# A helical minibinder against a Plakobranchidae reverse transcriptase

A tryptophan, with a broad aromatic face and a ring NH able to donate a hydrogen bond, is the most distinctive residue of this site. It lies on a helix of the target, a reverse transcriptase from Plakobranchidae, of which the sequence here may be a single domain.

Target sequence: MPSVVQTVASNKAIAGTLLQQHEGTLHPCFYASRILKDRERNYAIIELEMLAIIFALDKFSKYLLMKPFLIQTDHAPLSFLKENKSKNARLTRWALAIQQHSFSVQHIKGSNNILSDTLSRMT

Starting minibinder, 66 residues: SYHLTDKEFKDQLDILKDRFKKAKTENEKLVVIILAILFYAQFGGNVDEELREEFEEFIDDFFKNQ

Co-folded model of the target and the binder:
């Protein structure tokens, strides 16, 4: 049963939560968030969503050691890399290669992302 | 602009290499490689070519051992 890492980003903050299945239902177990650094406030939204994934994977890495996991985000930055919209062929090959592992990325609507309230409280 | 200095980029590469060397499970290694790919995609465009190639080789080496 895969763990789920949900991430969001805004122009003010990034956040992630780790959800684990318990009796057929996903439950939030851990979360982390931080305010953007000054240099990060100028990033485009897709770059902020990449940053949120990096942040969440780093914070939760010890809980992901032995289990497959799924990343859910408002955008799908790895999907952009896999769809060959990048002019860098190496990034495309790497994105395709990681699809063979216990790792995937999904886009979900903001209304289904439990972190939306967390980011609102940080403004 | 979305820049790291060459030193900041090299420092992150060294951290990622150390984490990979110490990793004991396939999932730990996979997390490091995902971080490296995303970090490279975000920050790799404005650094020295030799440093960029070192980063690329680090990621490529993981996939050669499959």
């Amino acid at each position: 049963m895969p763990s789920v890492v949900q991430t969001v980003a805004s122009n003010k903050a990034i956040a992630g939560t780790l959800l684990q299945q318990h009796e057929g239902t996903l439950h939030p177990c851990f979360y982390a968030s931080r305010i953007l650094k000054d240099r990060e406030r100028n990033y485009a939204i897709i770059e902020l969503e990449m940053l949120a994934i990096i942040f969440a994977l780093d914070k939760f890495s010890k809980y992901l050691l032995m289990k497959p996991f799924l990343i859910q985000t408002d955008h799908a930055p790895l999907s952009f890399l896999k769809e060959n919209k990048s002019k860098n062929a190496r990034l495309t090959r790497w994105a395709l290669a990681i699809q063979q592992h216990s790792f995937s990325v999904q886009h979900i609507k903001g209304s289904n992302n439990i972190l939306s309230d967390t980011l609102s409280r940080m403004t | 602009s979305y820049h790291l200095t060459d030193k900041e980029f090299k420092d992150q590469l060294d951290i990622l290499k150390d984490r990979f060397k110490k990793a004991k499970t396939e999932n730990e290694k996979l997390v490091v490689i995902i971080l490296a790919i995303l970090f490279y995609a975000q920050f790799g465009g404005n650094v020295d070519e030799e440093l960029r190639e070192e980063f690329e080789e680090f990621i490529d080496d993981f996939f050669k051992n499959q």

Every complex described is a computed model, and every binding outcome is a prediction from such models, with nothing measured. Each candidate is made from, and compared with, the best design so far, called the template.

## D60->N

The change D60->N, in the binder's third helix, is disfavored by the calculation. Asparagine keeps the size of aspartate but drops its charge. Neither design can be placed reliably on the target, so contacts offer no explanation.

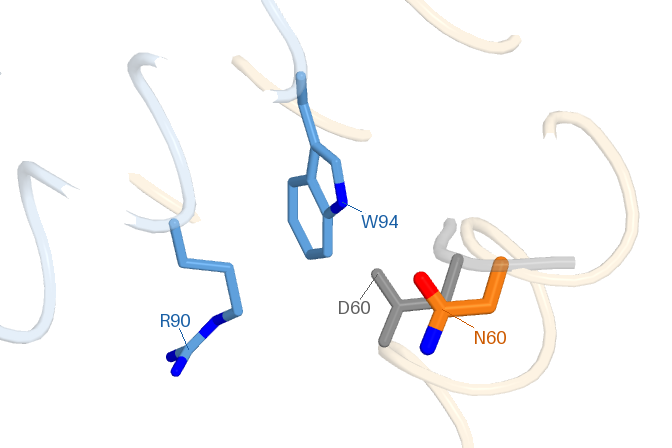
Binder change D60->N with target R90 and W94, the old side chain in gray, the new in orange and the target's residues in blue. In every panel, a dashed line is a polar contact in that particular model; only those that persist from model to model count as bonds in the text.

## A41->V/F63->L

The calculation disfavors A41->V/F63->L. Valine adds a branched side chain to helix 2, while leucine replaces an aromatic ring in helix 3. With no dependable binding mode before or after, the cause stays open.

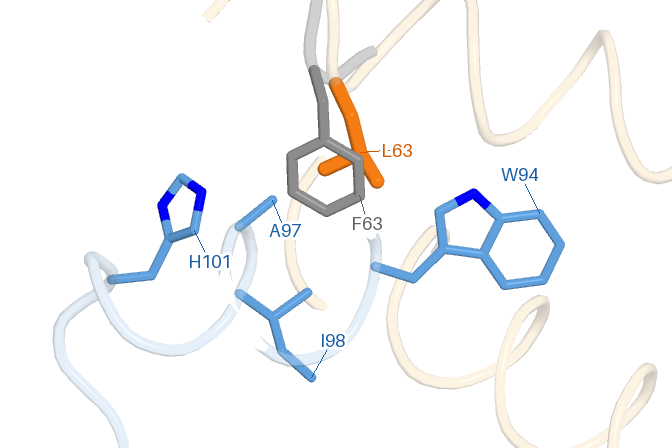
Binder change F63->L with target W94, A97, I98 and H101.

## E26->T/L30->S

E26->T/L30->S is disfavored. Helix 2 gives up a charge and a hydrophobic side chain for small hydroxyl-bearing residues. Both are generally poorer helix formers, but the binder's placement remains too uncertain to suggest an interface explanation.

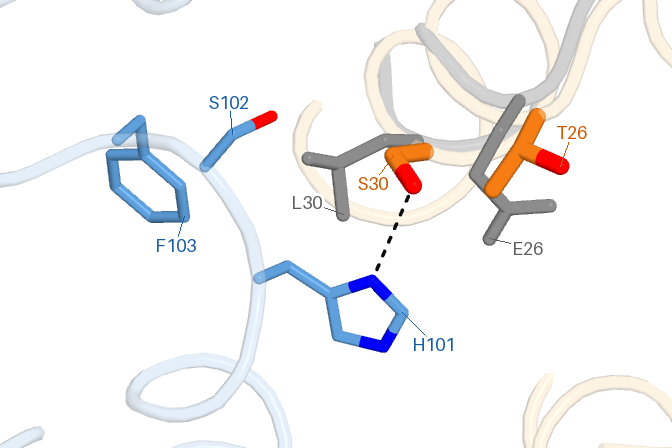
Binder changes E26->T/L30->S with target H101, S102 and F103.

## Y2->P/Q42->K

The candidate carrying Y2->P/Q42->K is disfavored by the calculation. Proline restricts the N-terminal loop and lysine adds a positive charge to helix 2. No trustworthy contacts emerge, and the starting design remains the template.

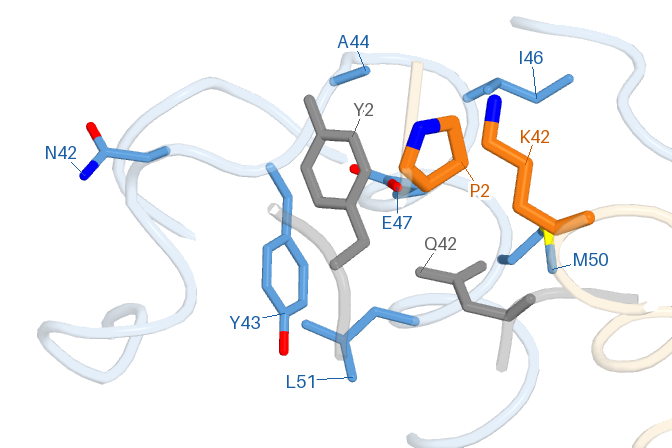
Binder changes Y2->P/Q42->K with target residues including Y43, E47, M50 and L51.

## V31->I/Q42->L

V31->I/Q42->L is favored by the calculation and becomes the template. The binder now takes up a well-defined position, with helix 2 lying along the target. Binder I31 rests against target S61, L64 and F69, and three turns further on, binder L42 meets target E47, M50 and L51.

One change adds a methylene group and the other replaces a polar amide with hydrocarbon. The added nonpolar surface probably suits these leucine, methionine and phenylalanine partners, though neither change can be credited alone.

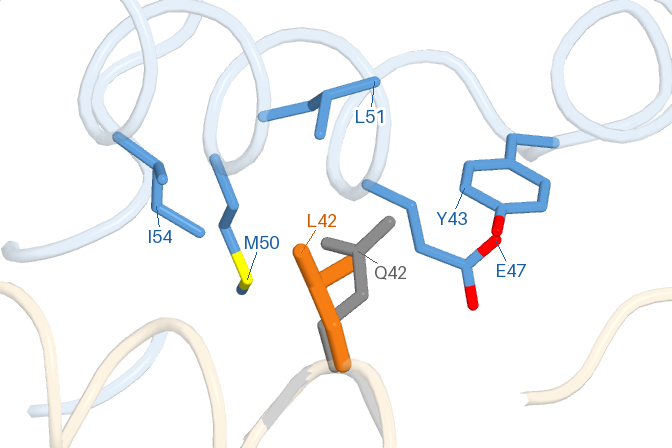
Binder change Q42->L with target Y43, E47, M50, L51 and I54.

## I34->L

The calculation favors I34->L, which is carried forward. In the middle of helix 2, isoleucine touches target L57, F69 and F103. Leucine keeps L57 and F103 but trades F69 for L78, and neighboring binder I33 gains contact with target I98.

The two side chains are isomers, so the difference is likely one of shape. Leucine branches further from the backbone, which may fit this hydrophobic patch better and generally suits a helix.

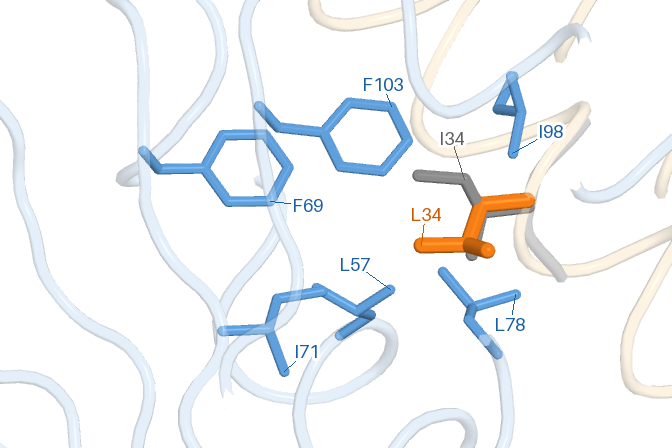
Binder change I34->L with target L57, F69, I71, L78, I98 and F103.

## I37->L/Y40->L

I37->L/Y40->L is strongly disfavored. In the template's helix 2, I37 lies against target W94 and I98, and Y40 against target L91 and W94. With both replaced, the binder no longer has a reliable placement. Altered branching, loss of the aromatic ring, or both may spoil the fit around the tryptophan, even though the replacements are hydrophobic.

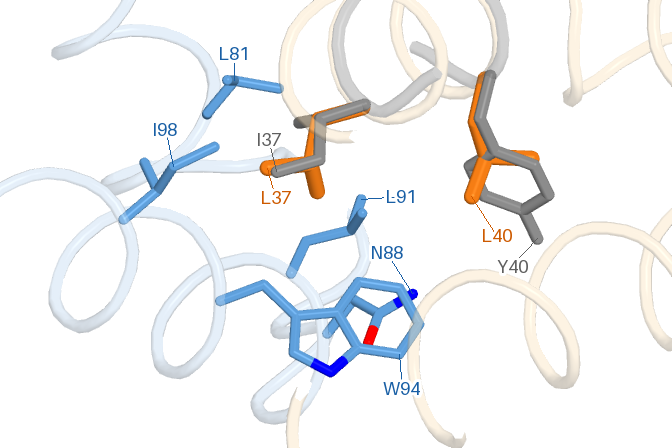
Binder changes I37->L/Y40->L with target L81, N88, L91, W94 and I98.

## L35->I/F43->Y

L35->I/F43->Y is strongly favored, and both helix 2 changes enter the template. Binder position 35 contacts target I54 and L57 before and after. Binder F43 only grazes the target's own Y43, a loop residue, whereas the new tyrosine both rests against it and forms a hydrogen bond with it. Elsewhere, binder I31 gains contact with target S61, and binder F62 and Q66 with target H101.

The added hydroxyl is a plausible source of the gain, but a contribution from I35 cannot be excluded.

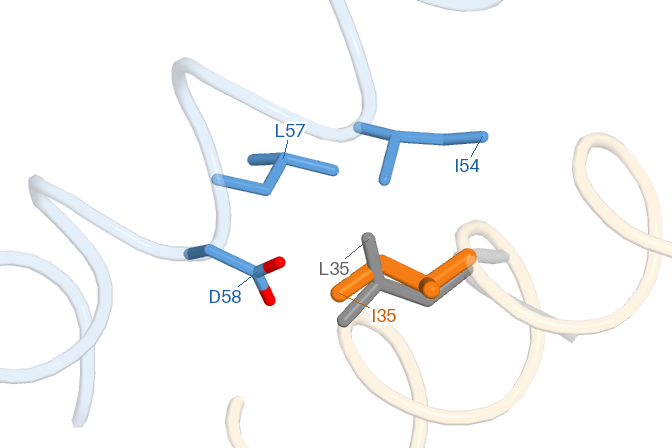
Binder change L35->I with target I54, L57 and D58.

## Y43->I

The calculation strongly disfavors binder Y43->I. Isoleucine finds no lasting partner, so both the hydrogen bond and the packing with target Y43 disappear. Binder F39 picks up target I54, but binder I37 loses target I98 and binder L42 loses target L51. Because this change comes alone, it shows that the position matters, probably through the reach and hydroxyl of the tyrosine ring.

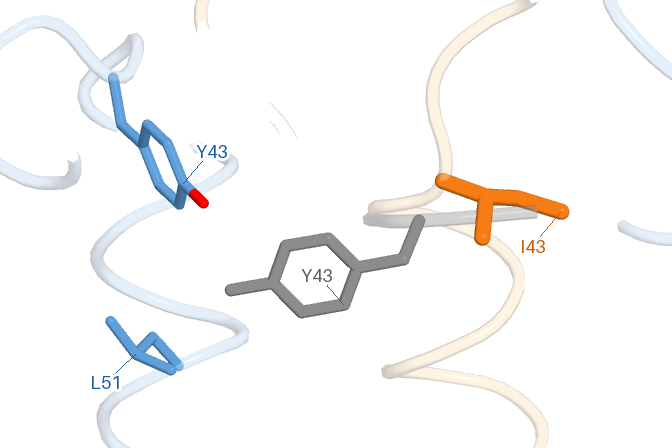
Binder change Y43->I with target Y43 and L51.

## L38->V/Y43->F

The pair L38->V/Y43->F is heavily disfavored. On helix 2, L38 spans target M50, I53 and I54, and the shorter valine misses I53. Phenylalanine still touches target Y43 but cannot form the hydrogen bond. Contacts also lapse between binder I35 and target I54, and between binder F62 and target H101. The result fits a role for the hydroxyl, although looser packing at binder position 38 could equally contribute.

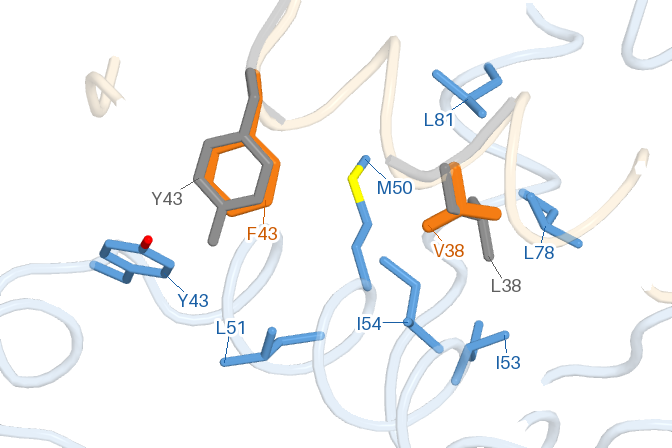
Binder changes L38->V/Y43->F with target residues including Y43, M50, I53 and I54.

## E28->L/L30->E

E28->L/L30->E is strongly disfavored by the calculation. Near the start of helix 2, the template's E28 leans on target L65 and its L30 on target H101. Exchanging them preserves composition but leaves the binding mode uncertain. A carboxylate at position 30 may be costly to shield from water, though the two changes are not separated.

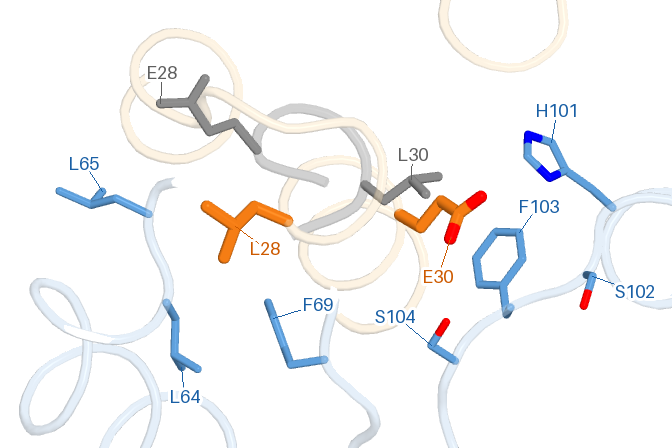
Binder changes E28->L/L30->E with target residues including L65, F69, H101 and F103.

## R19->N

The calculation is essentially indifferent to R19->N, and the template keeps its arginine. From helix 1, R19 forms a salt bridge with target D58, while asparagine makes no persistent contact. The bridge appears to add little, as is common when water competes for both charges.

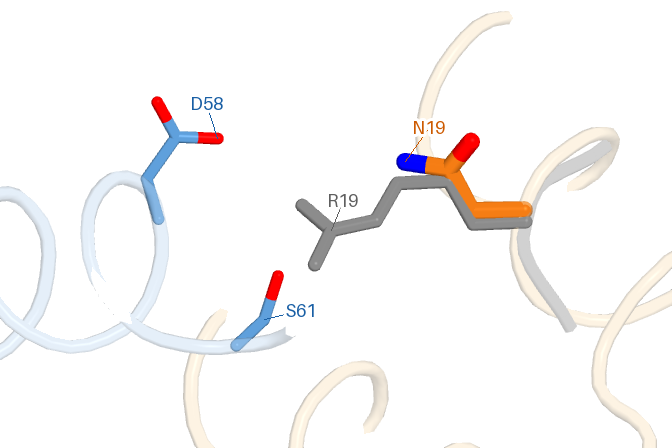
Binder change R19->N with target D58 and S61.

## D60->L/F63->M

D60->L/F63->M is disfavored by a wide margin. In helix 3, D60 forms a salt bridge with target R90 and both touches and hydrogen-bonds to target W94. Binder F63 covers target W94, A97 and I98.

The candidate cannot be positioned with confidence. Leucine can make neither polar interaction, and flexible methionine lacks the flat face of phenylalanine, so either change could unsettle the arrangement around the tryptophan.

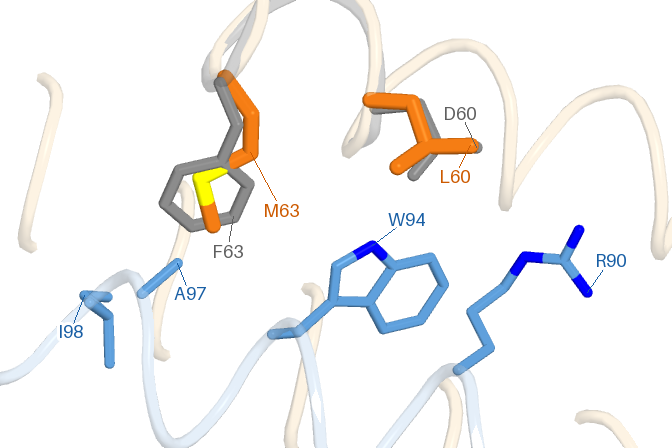
Binder changes D60->L/F63->M, laid onto the earlier design's pose, with target R90, W94, A97 and I98.

## L34->P/Q66->N

The calculation strongly disfavors L34->P/Q66->N. In the current template, L34 contacts target L57 and I98, and the terminal Q66 touches target H101. The candidate is modeled in a different orientation, with P34 against target V8 and T17 and N66 without a steady partner. Proline lacks the backbone NH needed in mid-helix, so distortion of helix 2 is a reasonable, unisolated explanation.

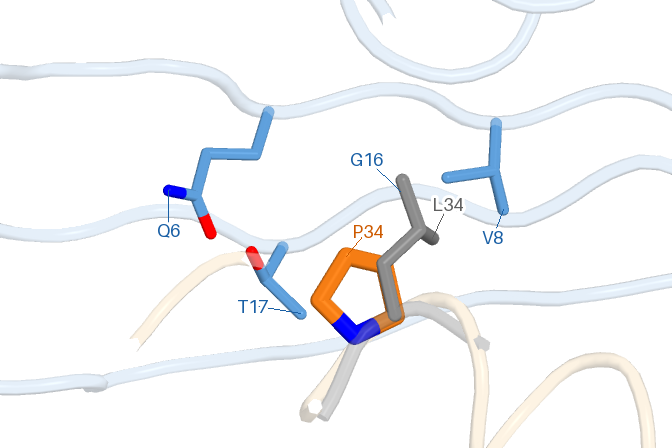
Binder change L34->P, with the old binder laid onto the new pose, beside target Q6, V8, G16 and T17.

## Y2->P/T25->Y

Y2->P/T25->Y is favored by the calculation, and both loop changes join the template. Binder Y2 touches target N42, Y43 and E47 and hydrogen-bonds to E47, whereas proline retains only the packing with Y43 and E47. Binder Y25 keeps threonine's contacts with target L65 and M66 but loses its hydrogen bond to the L65 backbone.

The contacts alone do not explain the gain. A stiffer N-terminus or a broader ring against the hydrophobic target loop might outweigh the lost bonds. Y2->P appears earlier in a disfavored pair, so any benefit it brings may depend on context.

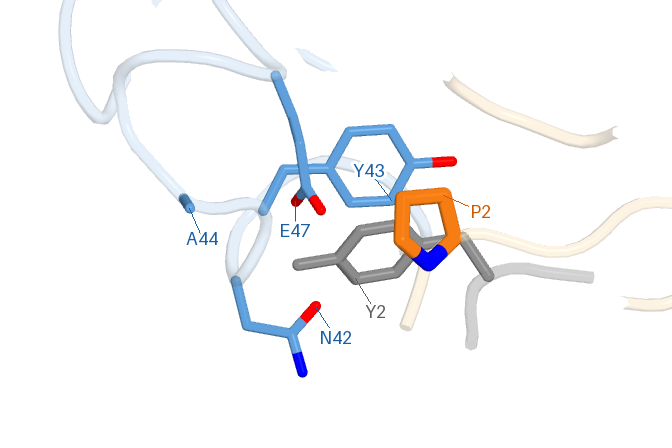
Binder change Y2->P with target N42, Y43, A44 and E47.

## I31->L/F63->D

The candidate with I31->L/F63->D is strongly disfavored. The template sets I31 against target S61, L64 and F69, and F63 against target W94, A97 and I98, but the candidate has no dependable placement. Aspartate seems a poor match for that nonpolar stretch of target helix, and the shifted branch at binder position 31 may also carry a cost.

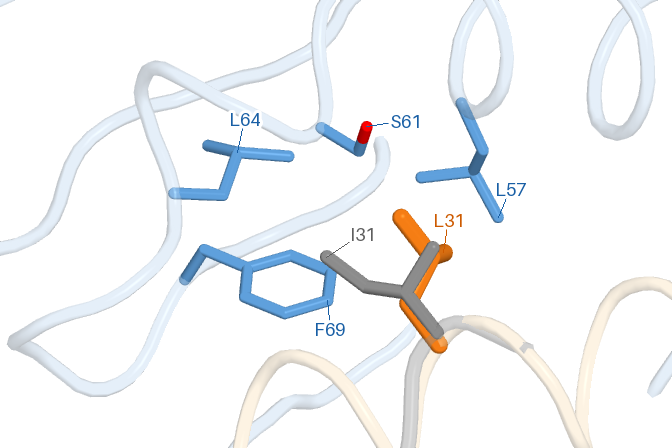
Binder change I31->L, laid onto the earlier design's pose, with target L57, S61, L64 and F69.

## L30->S/D60->Y

L30->S/D60->Y is disfavored by the calculation, leaving the template unchanged. Where binder L30 sits against target H101, serine only brushes I98, H101, S102 and F103. Binder Y60 skims target W94, without aspartate's hydrogen bond to it or salt bridge to R90.

Binder N27 gains a hydrogen bond to the target L65 backbone, and binder F62 reaches target I98. However, binder Y40, A41 and E56 lose contact with target W94, L81 and R90, respectively, suggesting a looser fit around the tryptophan.

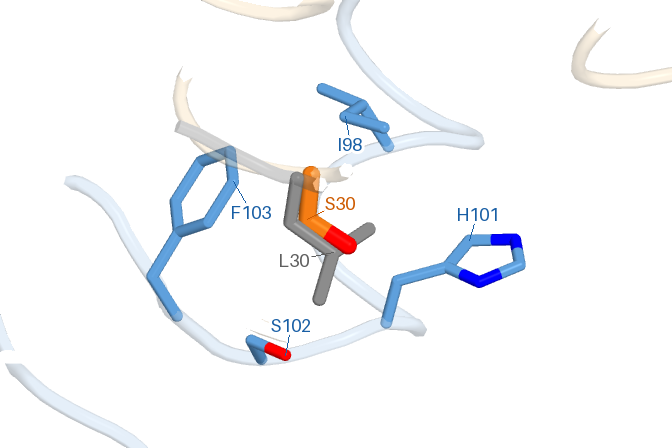
Binder change L30->S with target I98, H101, S102 and F103.

## Y2->P/T25->Y/V31->I/I34->L/L35->I/Q42->L/F43->Y

The best design overall combines these changes. It is strongly favored over the start by the calculation, and its interface is predicted with confidence.

Final sequence: SPHLTDKEFKDQLDILKDRFKKAKYENEKLIVILIAILFYALYGGNVDEELREEFEEFIDDFFKNQ

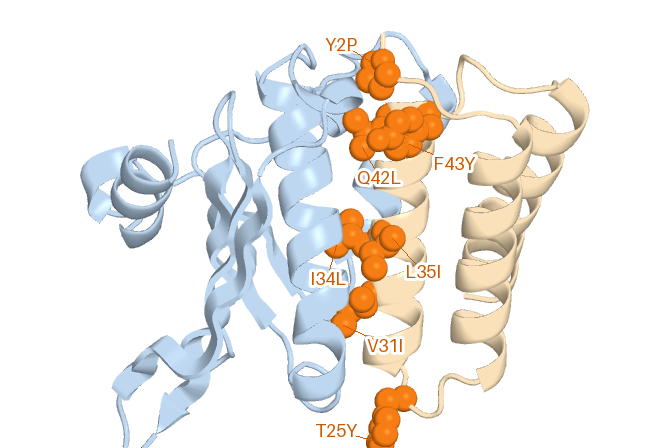
The whole final complex, with the target in pale blue, the binder in pale orange and the side chains that differ from the start as orange spheres.

## What this target wants from a binder

The predictions favor a long hydrophobic helix face. Binder I31, L34, I35, L38 and L42 cover a surface built from target M50, L51, I53, I54, L57, L64, F69 and F103. These positions suit large aliphatic side chains, and shape counts, with leucine preferred to isoleucine at 34. At the end of this face, the favored residue at binder position 43 is a tyrosine that touches and hydrogen-bonds to target Y43.

The favored models also surround target W94 from two helices. Binder I37, Y40, I59 and F63 supply branched and aromatic surfaces, while the carboxylate of D60 links W94 with target R90. Toward the edges, the models favor keeping binder L30 against target H101 and pairing P2 with Y25 in the binder's loops. The salt bridge from binder R19 appears dispensable.

The predictions argue against losing the binder's tyrosine at 43. On the evidence of paired changes, they also caution against proline within helix 2, a shorter side chain at 38, acidic residues at 30 or 63, and replacing D60 or the other side chains tested around the target's tryptophan.